# Editing a minibinder against the LppP/LprE lipoprotein

The target was the LppP/LprE lipoprotein of *Corynebacterium humireducens*.

Target sequence: MRRLLPALALPLLLVACADAEHCGVDTEAAAIHDNIHRVPPPTLEGEGWEYYGHSDYDPCADLSYAVVFVTGSTHAQKQNQIMLFHRGEYLGVGLLAPQVYRHWEGDGQEVHVRLIDYEAMEADGAPNAAAANYEVDLTFRWNGERVEPVGRIPNLGHAE

Starting binder: MELTDDEARRVLRALRRTMNALMRRLAALNDRLDKDLGDEAVKRAVRRVSRALYRTLAAYGRVKKRYPVDDGGPNPYFFGEDNLQ

Folding the sequences together gives this model.
């Protein structure tokens, strides 16, 4: 038998120690950078996503987020997207189709967002200047097994 | 057009199968990008597959709004790549 004692015990100890030593919000986490290419691209031709540090990512949180914006925008005035993480693992995005999220706030278990209901604006014939009257609240919640949405999901049938 | 609940359920399931296939292809393309983030052919394929996915999702949403039947799966608007939670 090799002199290296059970390899399983040593790697498991290192992983556990690393996780315990990295609890807390880390807006520069490698998990954000390493997974941004997995976010399906914006609907705008030729555009990509850019990260500007809007996150409460925490490898010890049941749910945390990072927000990415269409390239060259730091404002919630163009398409953006929310990346979701469970205890350091990238889960995917909040809503599959990109949105215009105007607010995001997490508590380690839930992510509360507000986004523009463009389908309702279009139905009313509202101008873009009235967008603040069409904000809808939605919450992403870790339920012990997966992320579930709480609230009405807007823009169904509107993904162009 | 007017569908029965059973017809609407079959349409929603078919759209969901198409979305799942597109999501699996997108995941495979992303795995290729992990090895070479500069691969422009793969990037073009990602954009093409993503556009098809968005169109299929919109179609699902339009049917689901008119016929809010249970089609037996996770909410596709919420689970993008069908990854582990």
């Amino acid at each position: 038998m090799r002199r290296l004692l059970p390899a399983l015990a040593l790697p498991l100890l290192l992983v556990a120690c690393a996780d315990a030593e990295h609890c807390g919000v880390d807006t520069e986490a490698a998990a954000i950078h390493d997974n941004i290419h997995r976010v399906p691209p914006p609907t705008l031709e030729g555009e990509g996503w850019e990260y500007y540090g809007h996150s409460d990512y925490d490898p010890c949180a049941d749910l945390s987020y990072a927000v990415v914006f269409v390239t060259g925008s730091t404002h919630a005035q163009k398409q953006n997207q929310i990346m979701l993480f469970h205890r350091g693992e990238y889960l995917g995005v909040g809503l599959l189709a990109p949105q215009v999220y105007r607010h995001w706030e997490g508590d380690g278990q839930e992510v509360h967002v507000r986004l523009i209901d463009y389908e309702a604006m279009e139905a009313d014939g509202a101008p873009n200047a009235a967008a603040a009257n069409y904000e809808v609240d939605l919450t992403f919640r870790w339920n012990g097994e997966r992320v579930e949405p709480v609230g009405r999901i807007p823009n169904l049938g509107h993904a162009e | 057009m007017e569908l029965t609940d059973d017809e609407a359920r079959r349409v929603l399931r078919a759209l969901r199968r198409t979305m799942n296939a597109l999501m699996r292809r997108l995941a495979a393309l992303n795995d290729r990008l992990d090895k070479d983030l500069g691969d422009e052919a793969v990037k073009r394929a990602v954009r093409r597959v993503s556009r098809a996915l968005y169109r299929t999702l919109a179609a699902y949403g339009r049917v689901k709004k008119r016929y809010p039947v249970d089609d037996g799966g996770p909410n596709p608007y919420f689970f993008g790549e069908d990854n582990l939670q």

All structures and binding outcomes described here were computed, not measured.

## L53S + Y54T + Y77R

L53S + Y54T + Y77R was predicted to bind far worse than its parent, the starting binder. In the parent, L53 touched target L96, Y54 lay against target P40, T43, A97 and P98, and Y77 met target L156. The variant could not be placed reliably, so loss of hydrophobic packing is only a plausible explanation.

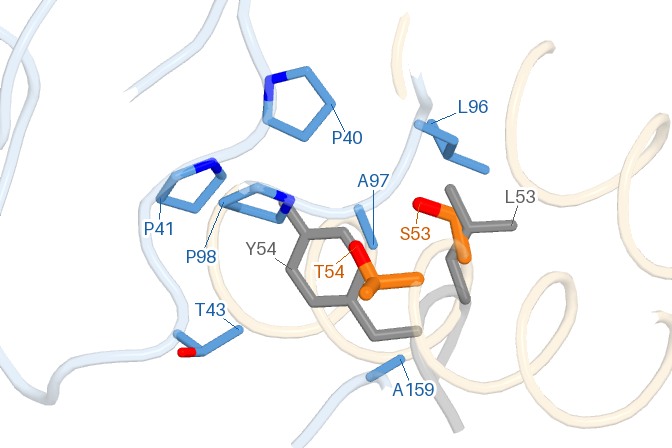
Y54T and L53S overlaid on the parent's pose near target P40 and L96, with old side chains gray, new ones orange and target residues blue. Only one of the repeated predictions is pictured each time, with dashes for its possible hydrogen bonds; the text counts only contacts that most of the models share.

## R47K + L53K + N83I

Predicted affinity decreased sharply with R47K + L53K + N83I. The binder adopted another pose, with K47 against target A123–G125 and I83 against target G94 and P149. Position 53 exchanged packing on target L96 for a salt bridge to target E122, suggesting that lysine suited the original hydrophobic site poorly.

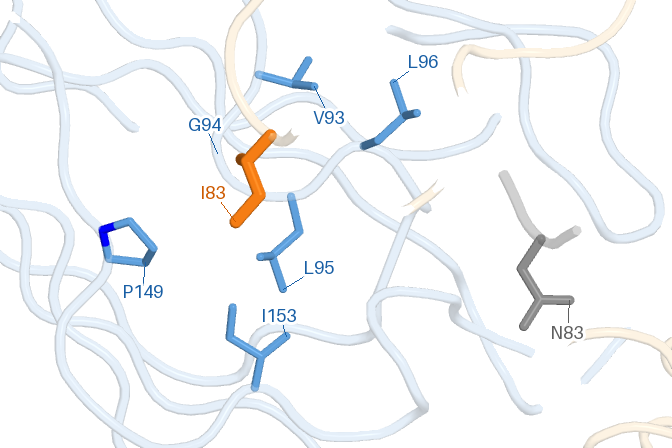
N83I near target G94 and P149, with the parent overlaid on the new pose.

## L57E + F78Y + F79L

L57E + F78Y + F79L left predicted affinity about unchanged and was not adopted. E57 still touched target L96. Of the broad target patch that F78 had covered, Y78 kept only V147, while L79 gained target L91 and G92, perhaps offsetting the loss.

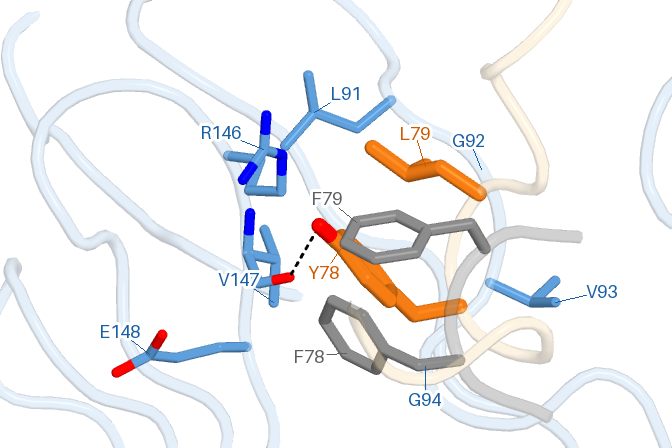
F78Y and F79L beside target L91, G92 and V147.

## Y54M + L57M + Y77V

The calculation strongly disfavored Y54M + L57M + Y77V. M57 kept contact with target L96, but M54 lost the tyrosine's hydrogen bonds to the target backbone at P40 and P41. V77 retained backbone pairing with target L96 but lost the bond to target G157. Hydrophobicity alone may not replace these tyrosines.

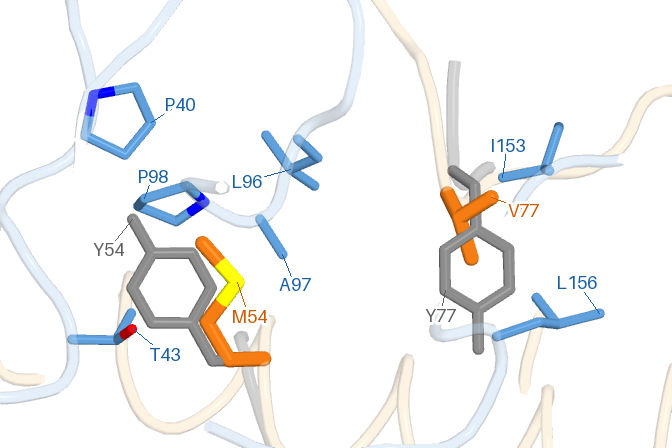
Y54M and Y77V among target P40, L96 and L156.

## K65Q + Y77W + F78L

K65Q + Y77W + F78L was predicted to bind better and became the parent. Q65 replaced a salt bridge to target E119 with a hydrogen bond. W77 kept backbone pairing with target L96 and hydrogen-bonded to the backbone of target L156 instead of G157, while L78 touched only target P149. Binder R62 also gained a bond to the target G157 backbone. The indole may fit this loop well, though no edit was isolated.

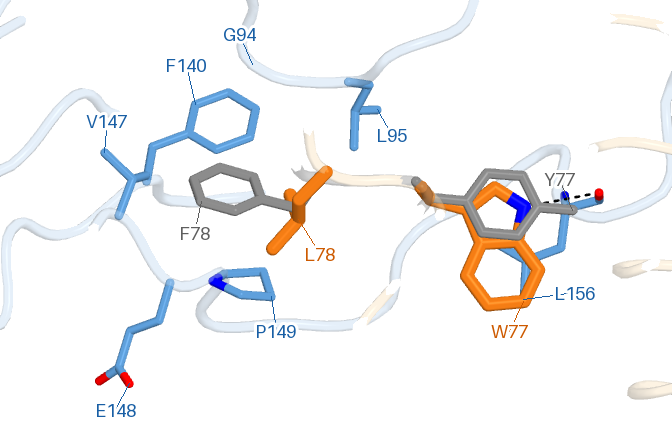
F78L and Y77W near target F140, P149 and L156.

## L26V + L57I + R62Y

With L26V + L57I + R62Y, predicted affinity decreased steeply. I57 still met target L96, but the shorter V26 no longer reached target P40, and Y62 lost arginine's hold on target G157. Binder W77 also lost its hydrogen bond to target L156, so the cost may have been spread across the interface.

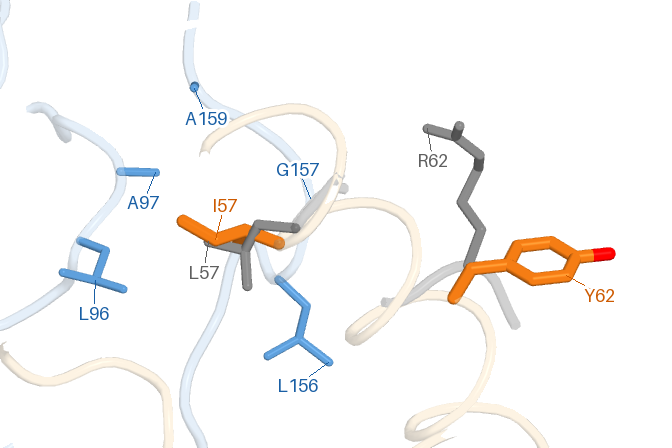
L57I and R62Y with target L96, L156 and G157.

## D34W + L53A + R62Y

D34W + L53A + R62Y was heavily disfavored by the calculation. W34 rested on target H37 but gave up aspartate's hydrogen bond to it and the salt bridge to target R38. A53 only grazed target L96, and Y62 again left target G157. Both polar and hydrophobic losses probably contributed.

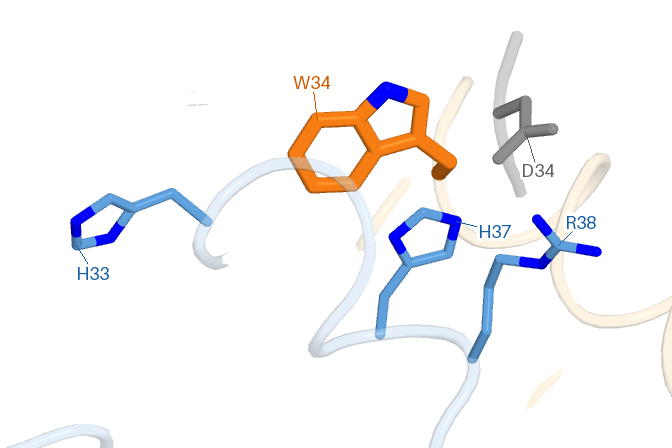
D34W beside target H37 and R38.

## N30A + D31A + N75R

The calculation was essentially indifferent to N30A + D31A + N75R, and the parent was kept. A30 still touched target R38, A31 lost the salt bridge to it, and R75 brought a like charge near target R146. The D31 bridge therefore appeared dispensable in this setting.

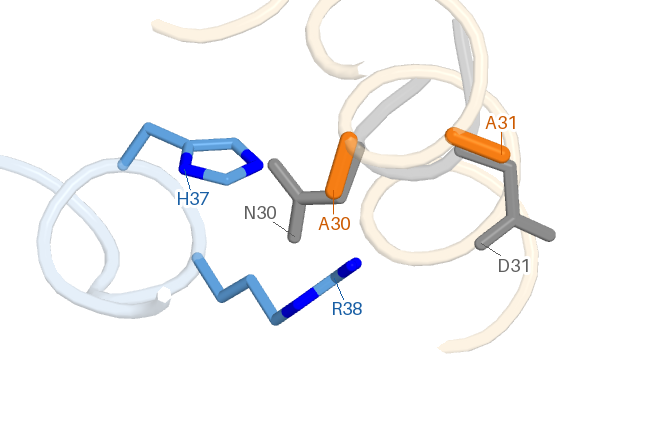
N30A and D31A near target H37 and R38.

## L37F + L53V + R62Y

L37F + L53V + R62Y was predicted to bind much worse. F37 and V53 kept their respective target partners, H37 and L96, but Y62 scarcely reached target G157. As in the earlier variants carrying R62Y, binder W77 lost its bond to target L156. This recurrence implicated the tyrosine without isolating it.

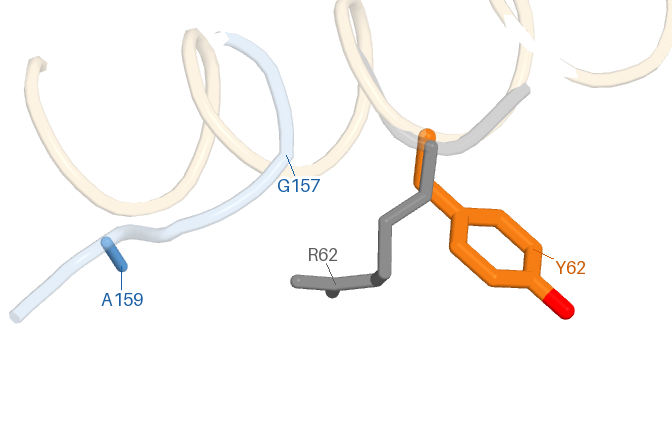
R62Y next to target G157 and A159.

## S50Y + G61V + F79D

A large decrease in predicted affinity followed S50Y + G61V + F79D. In the parent, S50 touched target P41, G61 lay near target L156 and G157, and F79 covered target G92, V93 and L96. No dependable pose emerged, so crowding at 50 and 61 and a misplaced charge at 79 remain conjectures.

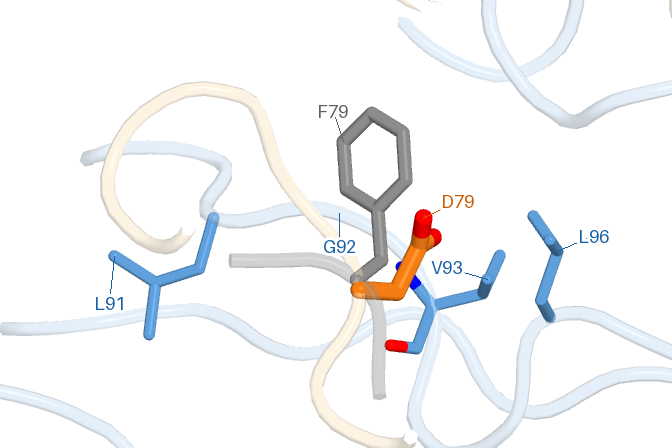
F79D with target G92, V93 and L96.

## S50Q + R62Q + L78M

S50Q + R62Q + L78M was strongly disfavored by the calculation. Yet Q50 added contact with target P40, Q62 kept the bond to target G157, and M78 extended over target F140, V147 and E148. Binder Y54 lost its bond to target P40, and binder F79 left target L96, but the contacts do not readily explain so large a decline.

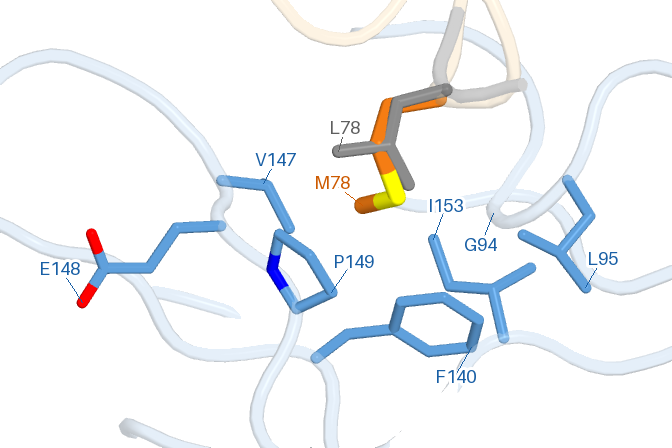
L78M near target F140, V147 and P149.

## L26F + V46R + G80N

Predicted affinity increased with L26F + V46R + G80N, which became the parent. F26 covered target P41 as well as P40, consistent with the tendency of aromatic rings to stack on proline. Whereas V46 had touched target P41, R46 hydrogen-bonded to the target backbone at H37, R38 and V39, where carbonyls at a helix end plausibly welcome a positive group. Binder N30 gained a bond to the target R38 backbone, and N80 made little contact.

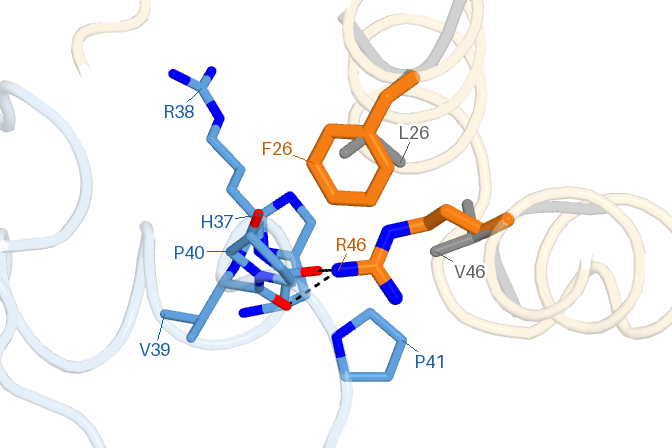
V46R and L26F along target H37 through P41.

## V42A + S50T + N83D

The calculation favored V42A + S50T + N83D, and these edits were carried forward. T50, a methyl group larger than serine, touched target P40 in addition to P41. D83 formed a salt bridge with target R146 where asparagine had lacked a steady partner, and position 42 stayed off the interface. Binder F79 also reached target P40, and binder E81 paired with target R38. Packing and charge pairing may both have helped.

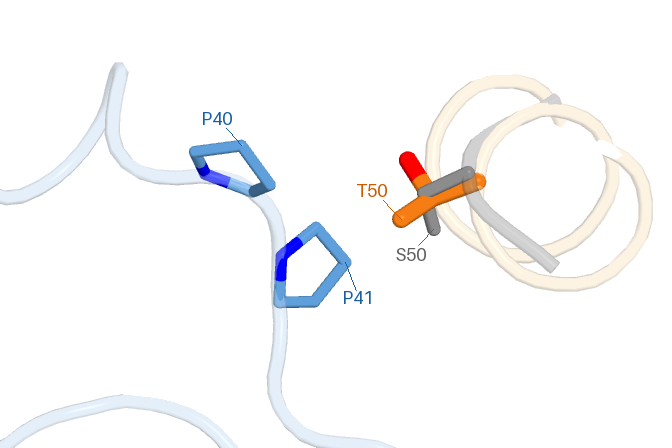
S50T against target P40 and P41.

## D34Y + L37D + E81D

D34Y + L37D + E81D was predicted to bind far worse. Y34 lost the polar bonds to target H37 and R38, and D37 lost leucine's packing on target H37. D81 kept its salt bridge to target R38 but no longer engaged target Y90 or L91, suggesting that length mattered as well as charge.

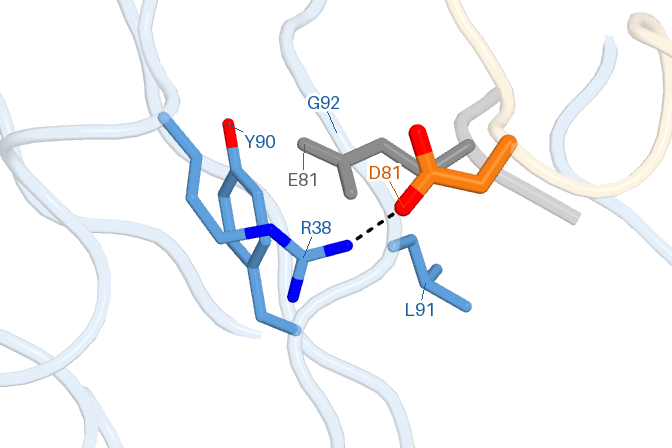
E81D near target R38, Y90 and L91.

## F26M + Y54H + Q65P

F26M + Y54H + Q65P greatly decreased predicted affinity. M26 lost contact with target P40. H54 stayed on target T43, A97 and P98 but lost target L96 and the bond to the target P41 backbone. P65 gave up the hydrogen bond to target E119 and may also have strained the binder's second helix.

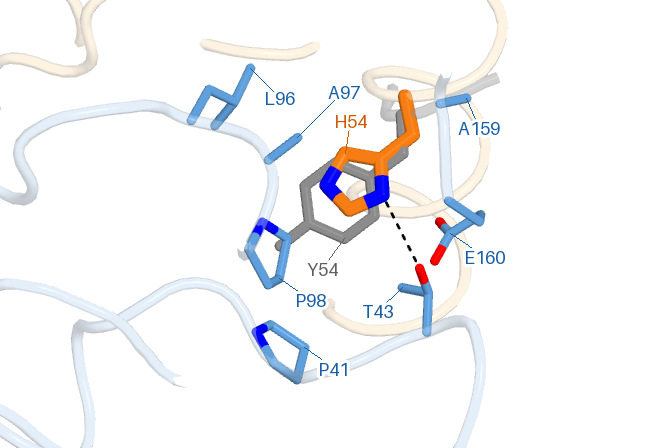
Y54H among target P41, T43, A97 and P98.

## Final design

The best design combined K65Q + Y77W + F78L, L26F + V46R + G80N and V42A + S50T + N83D. It was predicted to bind far better than the start, with a confidently modelled interface.

Final binder: MELTDDEARRVLRALRRTMNALMRRFAALNDRLDKDLGDEAAKRARRRVTRALYRTLAAYGRVKQRYPVDDGGPNPWLFNEDDLQ

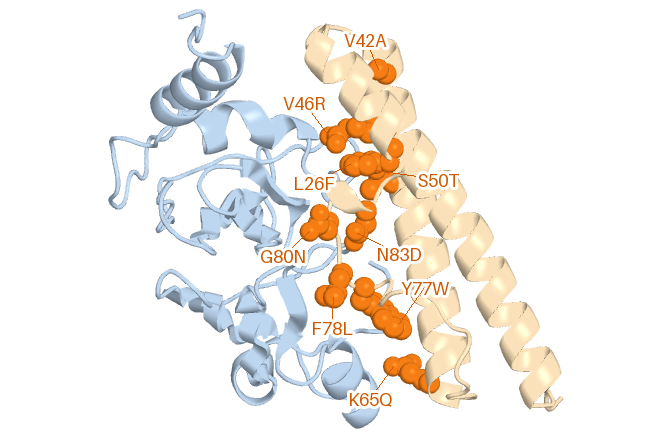
The final complex, with the target pale blue, the binder pale orange and side chains that differ from the start as orange spheres.

## What the predictions favor

Because edits came in groups, preferences at single positions are inferences. Around target P40, P41 and L96, the predictions favored aromatic binder residues at 26, 54 and 79, leucine at 53 and a compact threonine at 50. Tyrosine at 54 supplied both packing and a hydrogen bond to the target backbone.

Near target H37 and R38, they favored binder D34 and E81 for charge pairing, L37 for packing and R46 for bonds to the backbone. Along target L156 and G157, they favored the hydrogen-bond donors W77 and R62 on the binder. Binder Q65 complemented target E119, and binder D83 complemented target R146.

The calculation disfavored variants that shrank or charged binder position 53, replaced Y54, put aromatics at 34 or 62, placed large residues at 50 or introduced proline at 65. Positions 31, 57 and 78 tolerated some substitutions, and broader contact at 78 did not ensure better predicted binding.